Interface mutations in an antibody Fv directed at a DUF4287 domain-containing protein

A glycine in a loop just past the end of a helix marked the site on the target, a DUF4287 domain-containing protein from Bacteroidota. Having no side chain, it left its backbone open to the binder.

Target sequence: MSFQAYLDNIKTKTGNSADQFKKLAEKKGFVKKNDLTEGTKAGDIIKWLKEGYDLGHGHAMVLVAYFKGKRE

Starting Fv: VH: QVQLVQSGAEVKKPGASVKVSCKASGYTFTKFQIHWVRQAPGQGLEWMGWILPETGNTNYAQKVQGRVTMTADTSTSTAYMDLRSLRSDDTAVYYCARLNTKTGLDVWGQGTTVTVSS VL: DIVMTQTPLSLSVTPGQPASISCKSSQSLVDIDGINYLYWYLQKPGQPPQLLIYEASNRFSGVPDRFSGSGSGTDFTLKISRVEAEDVGIYYCMQVIKVPFTFGQGTKVEIK

Folding the sequences together gives this model.
């Protein structure tokens, strides 16, 4: 299953695209441009995504990679 | 108790529009997608699309793309499905259902019969 | 689109006897989390569909233990260990891994 396919599945599960999640992460102060903000750990984002959107570790890590600029 | 209650039956002529309501109670309405599924007489189930009330984001089945609008009113916890340019093959029972991330389409409305006839 | 194929399309079962329904998907229903996004529904006459089994093998709340789901990837089975009169209706499998959500054609279960 491709990186894009995992992003598509996240949208199916949550109703939010990867870009919509990125905007939410920027609003939370976790992400700026294509990187995590200083002092932000992947674990902080994973916890936020699990608690707010019921995303498990695998899907959350796909989004972290997306926030960091991965597109493929 | 979690419940979805739909509006009553509709009889329409070809070319008209129908708007079906789906009122939610017993859970946080904005947190869950509402899906619409229809069933033509004697036929199986056909997915039509979803709306996420929190954002207004939608996704529509290709067969009804361009003729359907799904909306949500968070102040009344009510989802709507508006189907335009009705045809005889739109005759069906229309269901709304809640998507739970674990249990899937776990709560369904009672169904709304829409009959399109000349 | 993911095609869901049910077999058989019709069953006539003596009360108390077992029933088995197959559902095959054209694509894998397993996501990165290892979960099979396959669901079973019963539609009793004149009623909306009701959830029986979620994530391939878990019984939904209030569903009798005579219902069980199994399978993984593309091949799934619903079993009813002893069919009762209240089990009459049309059974559907459904996938929710990818839009559009798609259903099997349905399996009508009757008592003879």

All structures and binding changes came from a computational model, and none was measured. Binder residues are prefixed H: (heavy) or L: (light) and numbered sequentially along each chain; target residues have no prefix. Initially, the heavy chain gathered around the glycine, G15, while CDR-L1 lay against helical residues including N9, K13 and H59. Each variant was made from and compared with the baseline, the best design up to that point.

(1) H:T28→N + H:Q33→M changed CDR-H1, where H:T28 had no stable contact and H:Q33 hydrogen-bonded to the T12 backbone. Predicted affinity improved over the starting design, and both mutations were kept. H:M33 packed against K13, T14 and G15, while H:N28 remained off the target. The broader packing may have offset the lost bond, but neither mutation was tested alone.

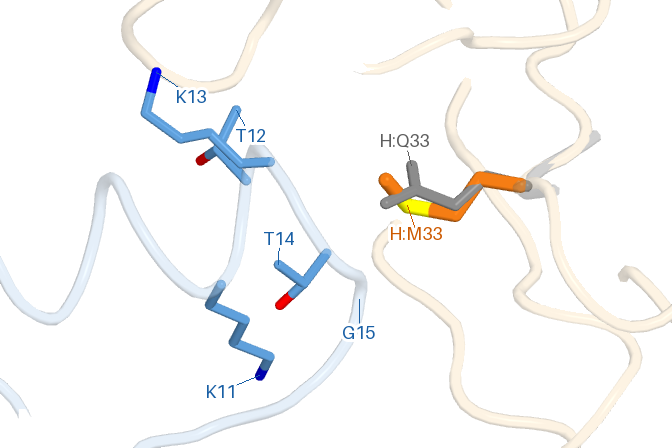
H:Q33→M beside target K11 through G15, with the old side chain gray, the new one orange and target residues blue. Throughout, dashed lines are the polar contacts of just the one model drawn; the text goes by what most predictions agree on, which may be fewer bonds.

(2) H:T101→R replaced a CDR-H3 threonine that lay against D54 and hydrogen-bonded to it. Modelled binding was about on par with the baseline, which was retained. The arginine reached along K13, Y53 and D54 and bonded to the Y53 backbone, perhaps only compensating for the lost bond to D54.

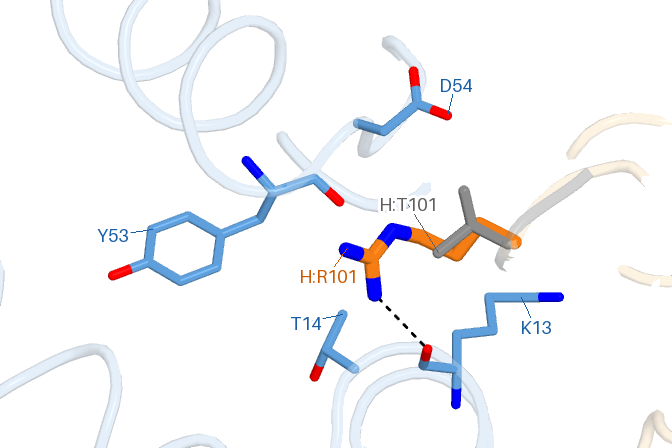
H:T101→R with target K13, Y53 and D54.

(3) L:F101→Y added a hydroxyl to the CDR-L3 ring resting on T12. The predicted grip on the target loosened greatly. The variant could not be placed reliably, so its contacts were unknown; the position may lack room or a partner for a polar group.

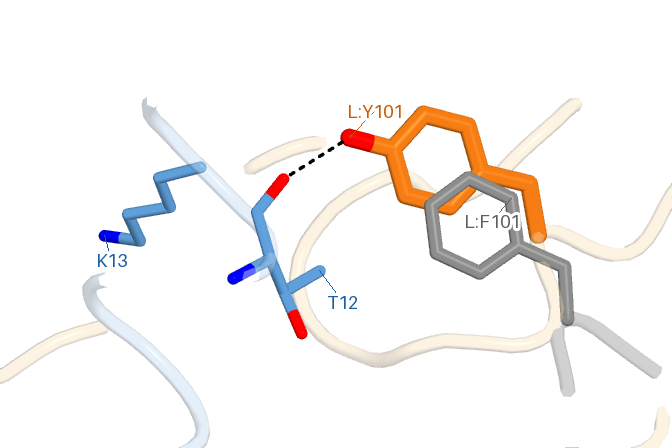
L:F101→Y with target T12 and K13.

(4) H:F32→K + H:L99→S altered a CDR-H1 residue without stable contacts and a CDR-H3 leucine that grazed T12 and K13. With both applied, computed binding was sharply reduced. H:K32 formed a salt bridge with D54, but H:T101 lost its hydrogen bond there, and H:S99 made no lasting contact. Either hydrophobic residue may have supported the shape of the loops.

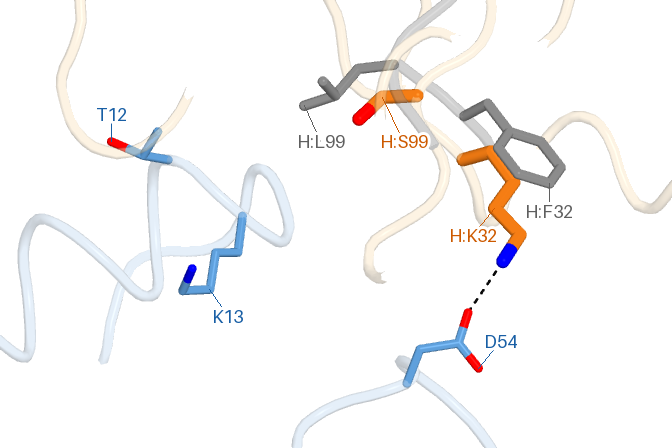
H:F32→K + H:L99→S with target T12, K13 and D54.

(5) L:D33→S + L:I97→L changed a CDR-L1 aspartate packed against H59 and a CDR-L3 isoleucine that brushed M1, N9 and T12. Predicted affinity was severely compromised. L:L97 packed against M1 and bonded to N9 through its backbone, but L:S33 only skimmed G58 and H59. L:D31 also released N9, and H:M33 left K13, suggesting that scattered losses outweighed the local gain.

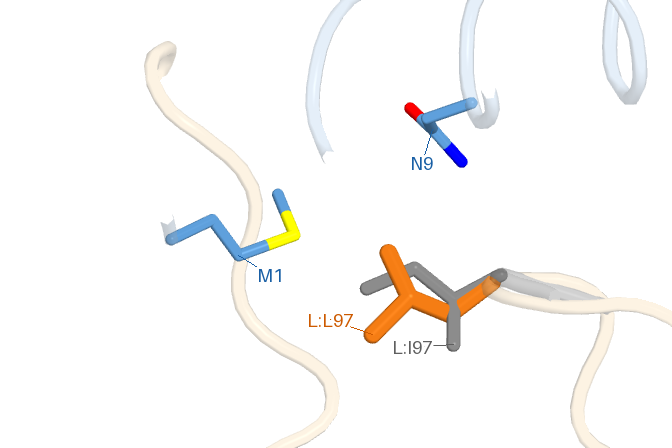
L:I97→L with target M1 and N9.

(6) L:F101→N put a small amide in place of the ring covering T12. Predicted affinity declined steeply from the baseline, and no dependable binding mode emerged. Together with the tyrosine result, this suggested a need for a wholly nonpolar side chain, which could suit the threonine's methyl group.

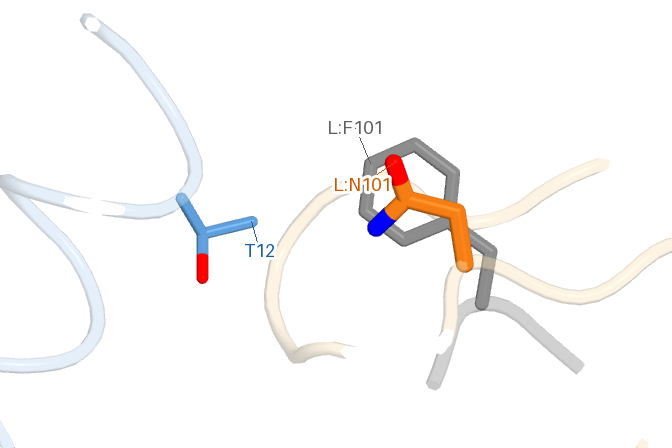
L:F101→N with target T12.

(7) L:I32→Y enlarged the CDR-L1 residue nestled among Y6, G58 and H59. Modelled binding was far weaker than that of the baseline. The resulting complex was uncertain, but a long, rigid ring plausibly overfilled a space suited to isoleucine.

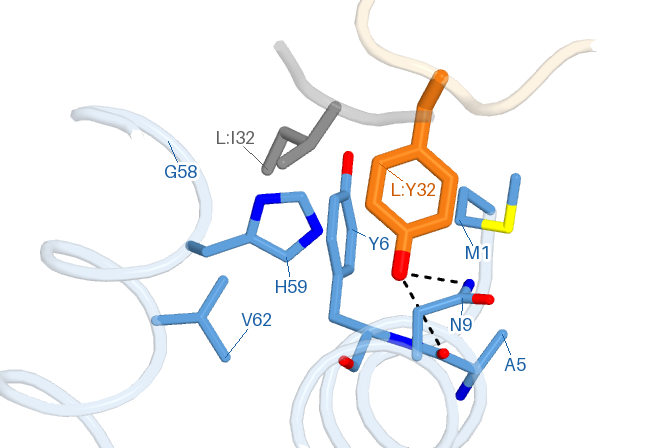
L:I32→Y with target residues including Y6, G58, H59 and V62.

(8) H:L99→S + L:I97→F changed two marginal contacts, the leucine near T12 and K13 and the isoleucine near M1, N9 and T12. The predicted grip loosened. L:F97 lay on M1 with a backbone bond to N9, L:D33 gained contacts with G56 and G58, and H:T101 met K13. However, H:S99 stayed off the target, H:M33 left K13, and the hydrogen bonds from H:T101 to D54 and L:D31 to N9 disappeared. Both variants containing H:S99 lost that D54 bond, hinting that the leucine helped position CDR-H3.

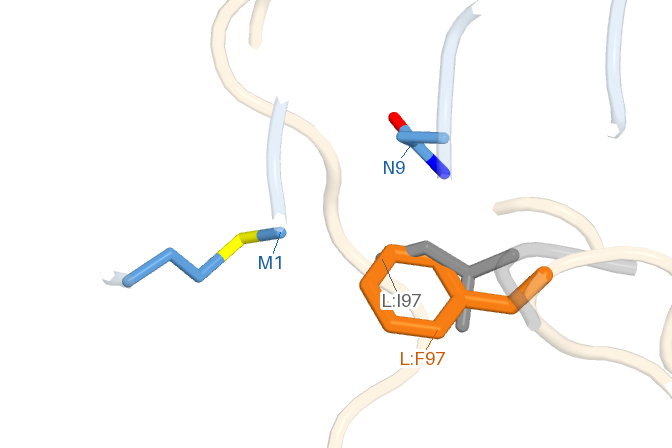
L:I97→F with target M1 and N9.

(9) H:L52→D introduced a charge where a CDR-H2 leucine lay over G15. Binding was expected to be greatly reduced, and the model settled on no clear arrangement. A carboxylate there would probably have to shed water without gaining a charged partner.

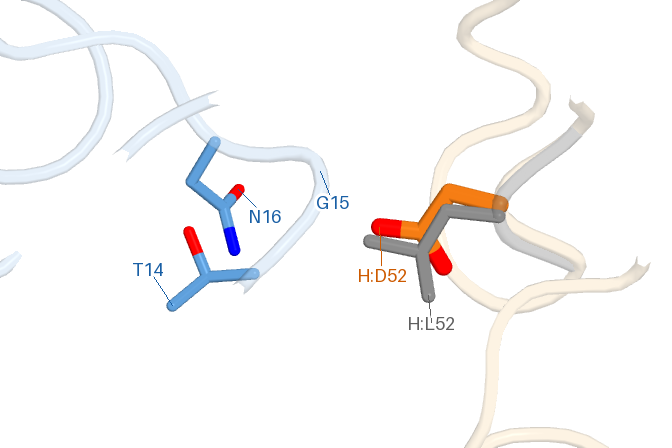
H:L52→D overlaid on the earlier design's pose, with target T14, G15 and N16.

(10) H:N57→G + L:I32→V removed a CDR-H2 amide bonded to Q20 and the G15 backbone, and shortened the isoleucine touching Y6, G58 and H59. Predicted affinity was heavily compromised. With no trustworthy structure, the likely costs of missing hydrogen bonds and looser packing could not be examined, and the pairing left their shares unknown.

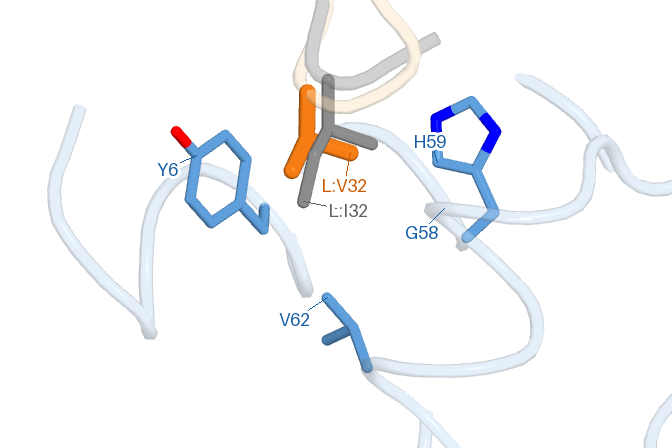
L:I32→V with target Y6, G58, H59 and V62.

(11) H:M33→Q + H:T55→N returned glutamine to the position packing against K13, T14 and G15, and replaced a CDR-H2 threonine that scarcely reached N16. Predicted affinity improved, and this variant became the baseline. H:Q33 again bonded to the T12 backbone and H:N55 bonded to N16, although K13 lost its salt bridge with L:D31 and its packing with L:Y37. The longer reach of asparagine may have helped, but its contribution was not isolated.

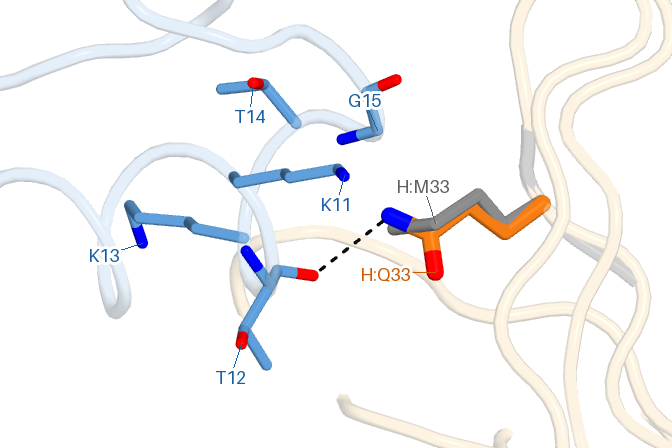
H:M33→Q with target K11 through G15.

(12) H:Q33→S shortened the side chain bonded to the T12 backbone. Modelled binding was much weaker than that of the baseline. Serine made no persistent contact, and gains elsewhere (the L:D31 salt bridge with K13, L:Y37 against K13, L:I97 against M1) did not compensate. Unlike glutamine and methionine, it was apparently too short to span the gap.

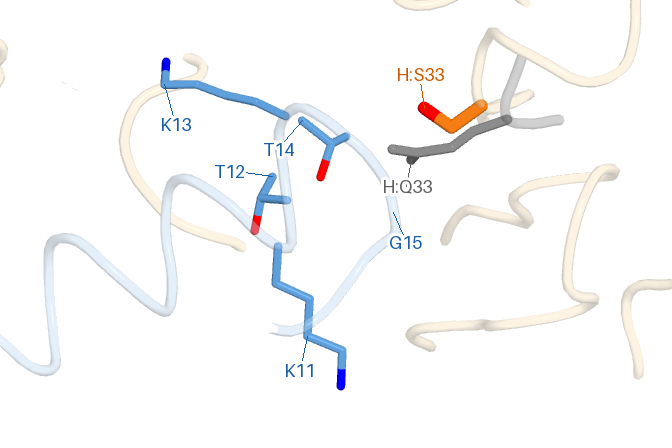
H:Q33→S with target K11 through G15.

(13) H:W50→Y + H:L52→N changed two CDR-H2 residues covering G15, the tryptophan also touching K11. The computed grip loosened markedly, and the Fv could not be positioned with confidence. As with H:L52→D, more polar side chains may have made a poor cover for the glycine.

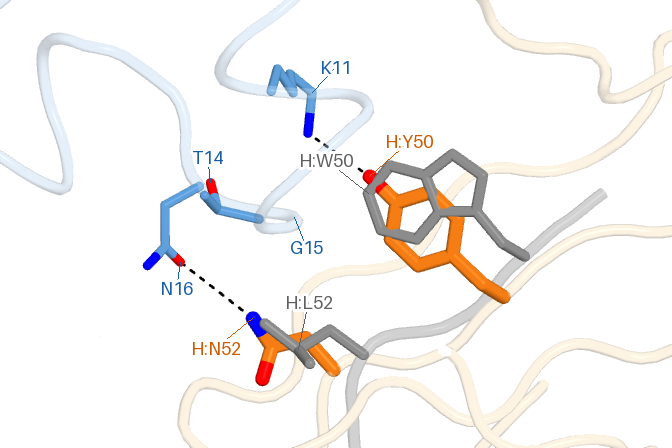
H:W50→Y + H:L52→N with target K11, T14, G15 and N16.

(14) H:N55→H + L:V99→L exchanged the amide bonded to N16 and a CDR-L3 valine at the edge of T12. With the pair applied, predicted binding was strongly reduced. Both replacements were bulkier, but the complex was too uncertain for contacts to explain the result.

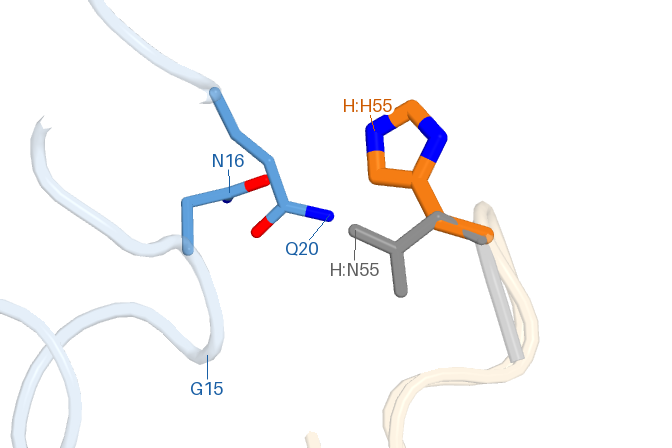
H:N55→H overlaid on the earlier design's pose, with target G15, N16 and Q20.

(15) L:V30→Y + L:D33→S altered a CDR-L1 valine that grazed M1 and the aspartate against H59. Computed affinity was severely compromised. L:Y30 found no stable partner, L:S33 only brushed H59, and L:D31 lost its hydrogen bonds to N9 and H59, though L:I97 engaged M1 and N9. Both variants containing L:S33 fared poorly, implicating the loss of aspartate without isolating it.

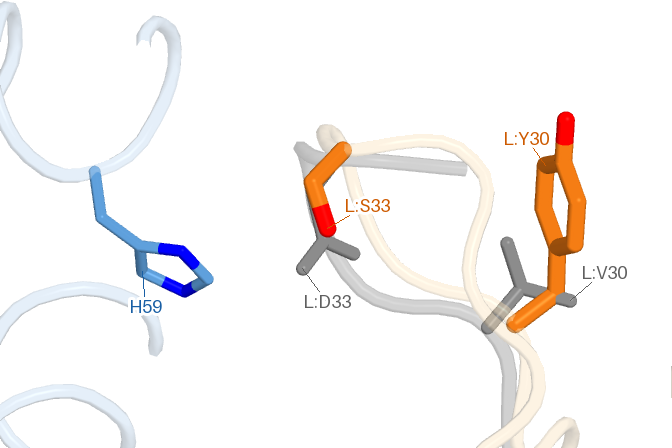
L:V30→Y + L:D33→S with target H59.

(16) L:D31→S + L:I32→R replaced the aspartate bonded to N9 and H59 and the isoleucine set against Y6, G58 and H59. Predicted affinity fell far below the baseline, with no reliable geometry to inspect. Arginine may have been too large, as suspected for tyrosine, and a more positive loop may have been unfavorable near K13.

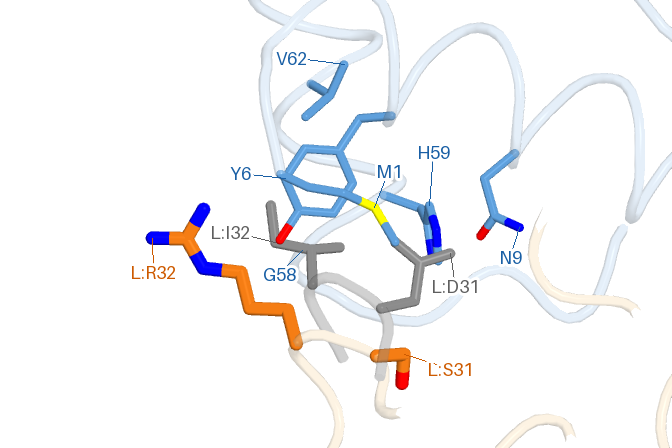
L:D31→S + L:I32→R with target residues including Y6, N9, G58 and H59.

(17) L:Y37→N substituted a small amide for the CDR-L1 tyrosine hydrogen-bonded to K13. The predicted grip tightened greatly, and the mutation was kept. L:N37 preserved the bond to K13, while L:D31 traded its N9 contacts and H59 hydrogen bond for a salt bridge with that lysine. L:D33 gained packing against G56 and a bond to the G58 backbone. Removing the ring probably let the loop settle more closely onto the target.

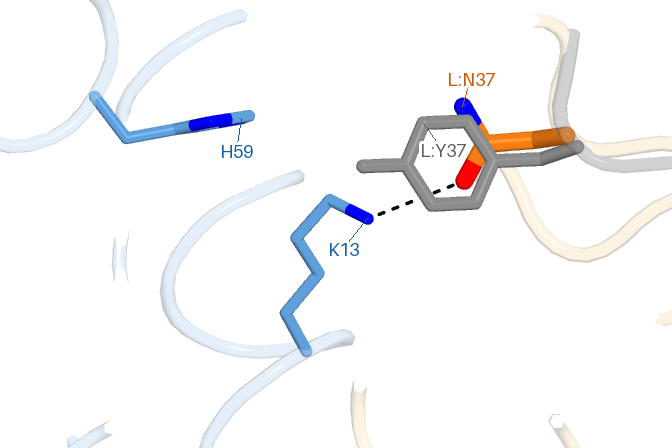
L:Y37→N with target K13 and H59.

Variant 17 was the best design overall, differing from the start by H:T28→N + H:T55→N + L:Y37→N. Its predicted binding was far stronger than that of the starting Fv, and its interface was modelled with confidence.

Final Fv: VH: QVQLVQSGAEVKKPGASVKVSCKASGYNFTKFQIHWVRQAPGQGLEWMGWILPENGNTNYAQKVQGRVTMTADTSTSTAYMDLRSLRSDDTAVYYCARLNTKTGLDVWGQGTTVTVSS VL: DIVMTQTPLSLSVTPGQPASISCKSSQSLVDIDGINNLYWYLQKPGQPPQLLIYEASNRFSGVPDRFSGSGSGTDFTLKISRVEAEDVGIYYCMQVIKVPFTFGQGTKVEIK

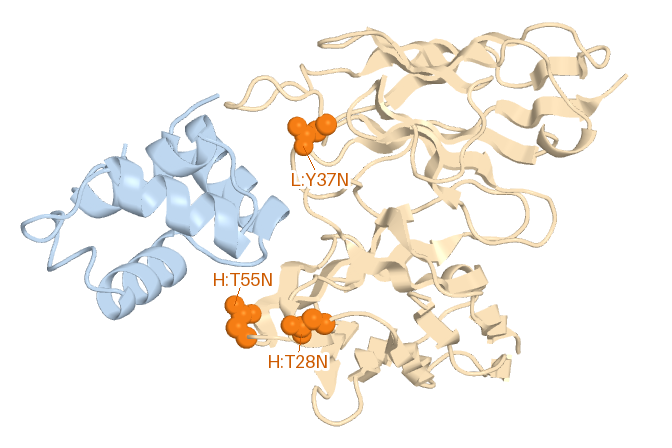
The final complex, with the target pale blue, the binder pale orange and side chains differing from the start as orange spheres.

Around G15, the predictions favored a hydrophobic cover, H:W50 and H:L52, bordered by amides long enough to reach their partners: H:Q33 to the T12 backbone, H:N55 to N16, and H:N57 to Q20 and the G15 backbone. Methionine also appeared acceptable in place of H:Q33. T12 was best served by the nonpolar ring of L:F101, whereas the position beside D54 accepted either H:T101 or arginine.

In CDR-L1, the predictions favored the branched aliphatic L:I32 against Y6, G58 and H59, flanked by two aspartates. L:D31 paired with K13, and L:D33 bonded to H59 and the backbone of G56 through G58. A compact hydrogen-bonding partner for K13, L:N37, gave the only gain traceable to a single mutation.

The changes to avoid, by these predictions, were added polarity at H:L52 or L:F101, bulk at L:I32 and shortening of H:Q33, with paired mutations also arguing against serine at L:D33 or H:L99. A new salt bridge or extra packing against M1 did not suffice when other contacts were given up.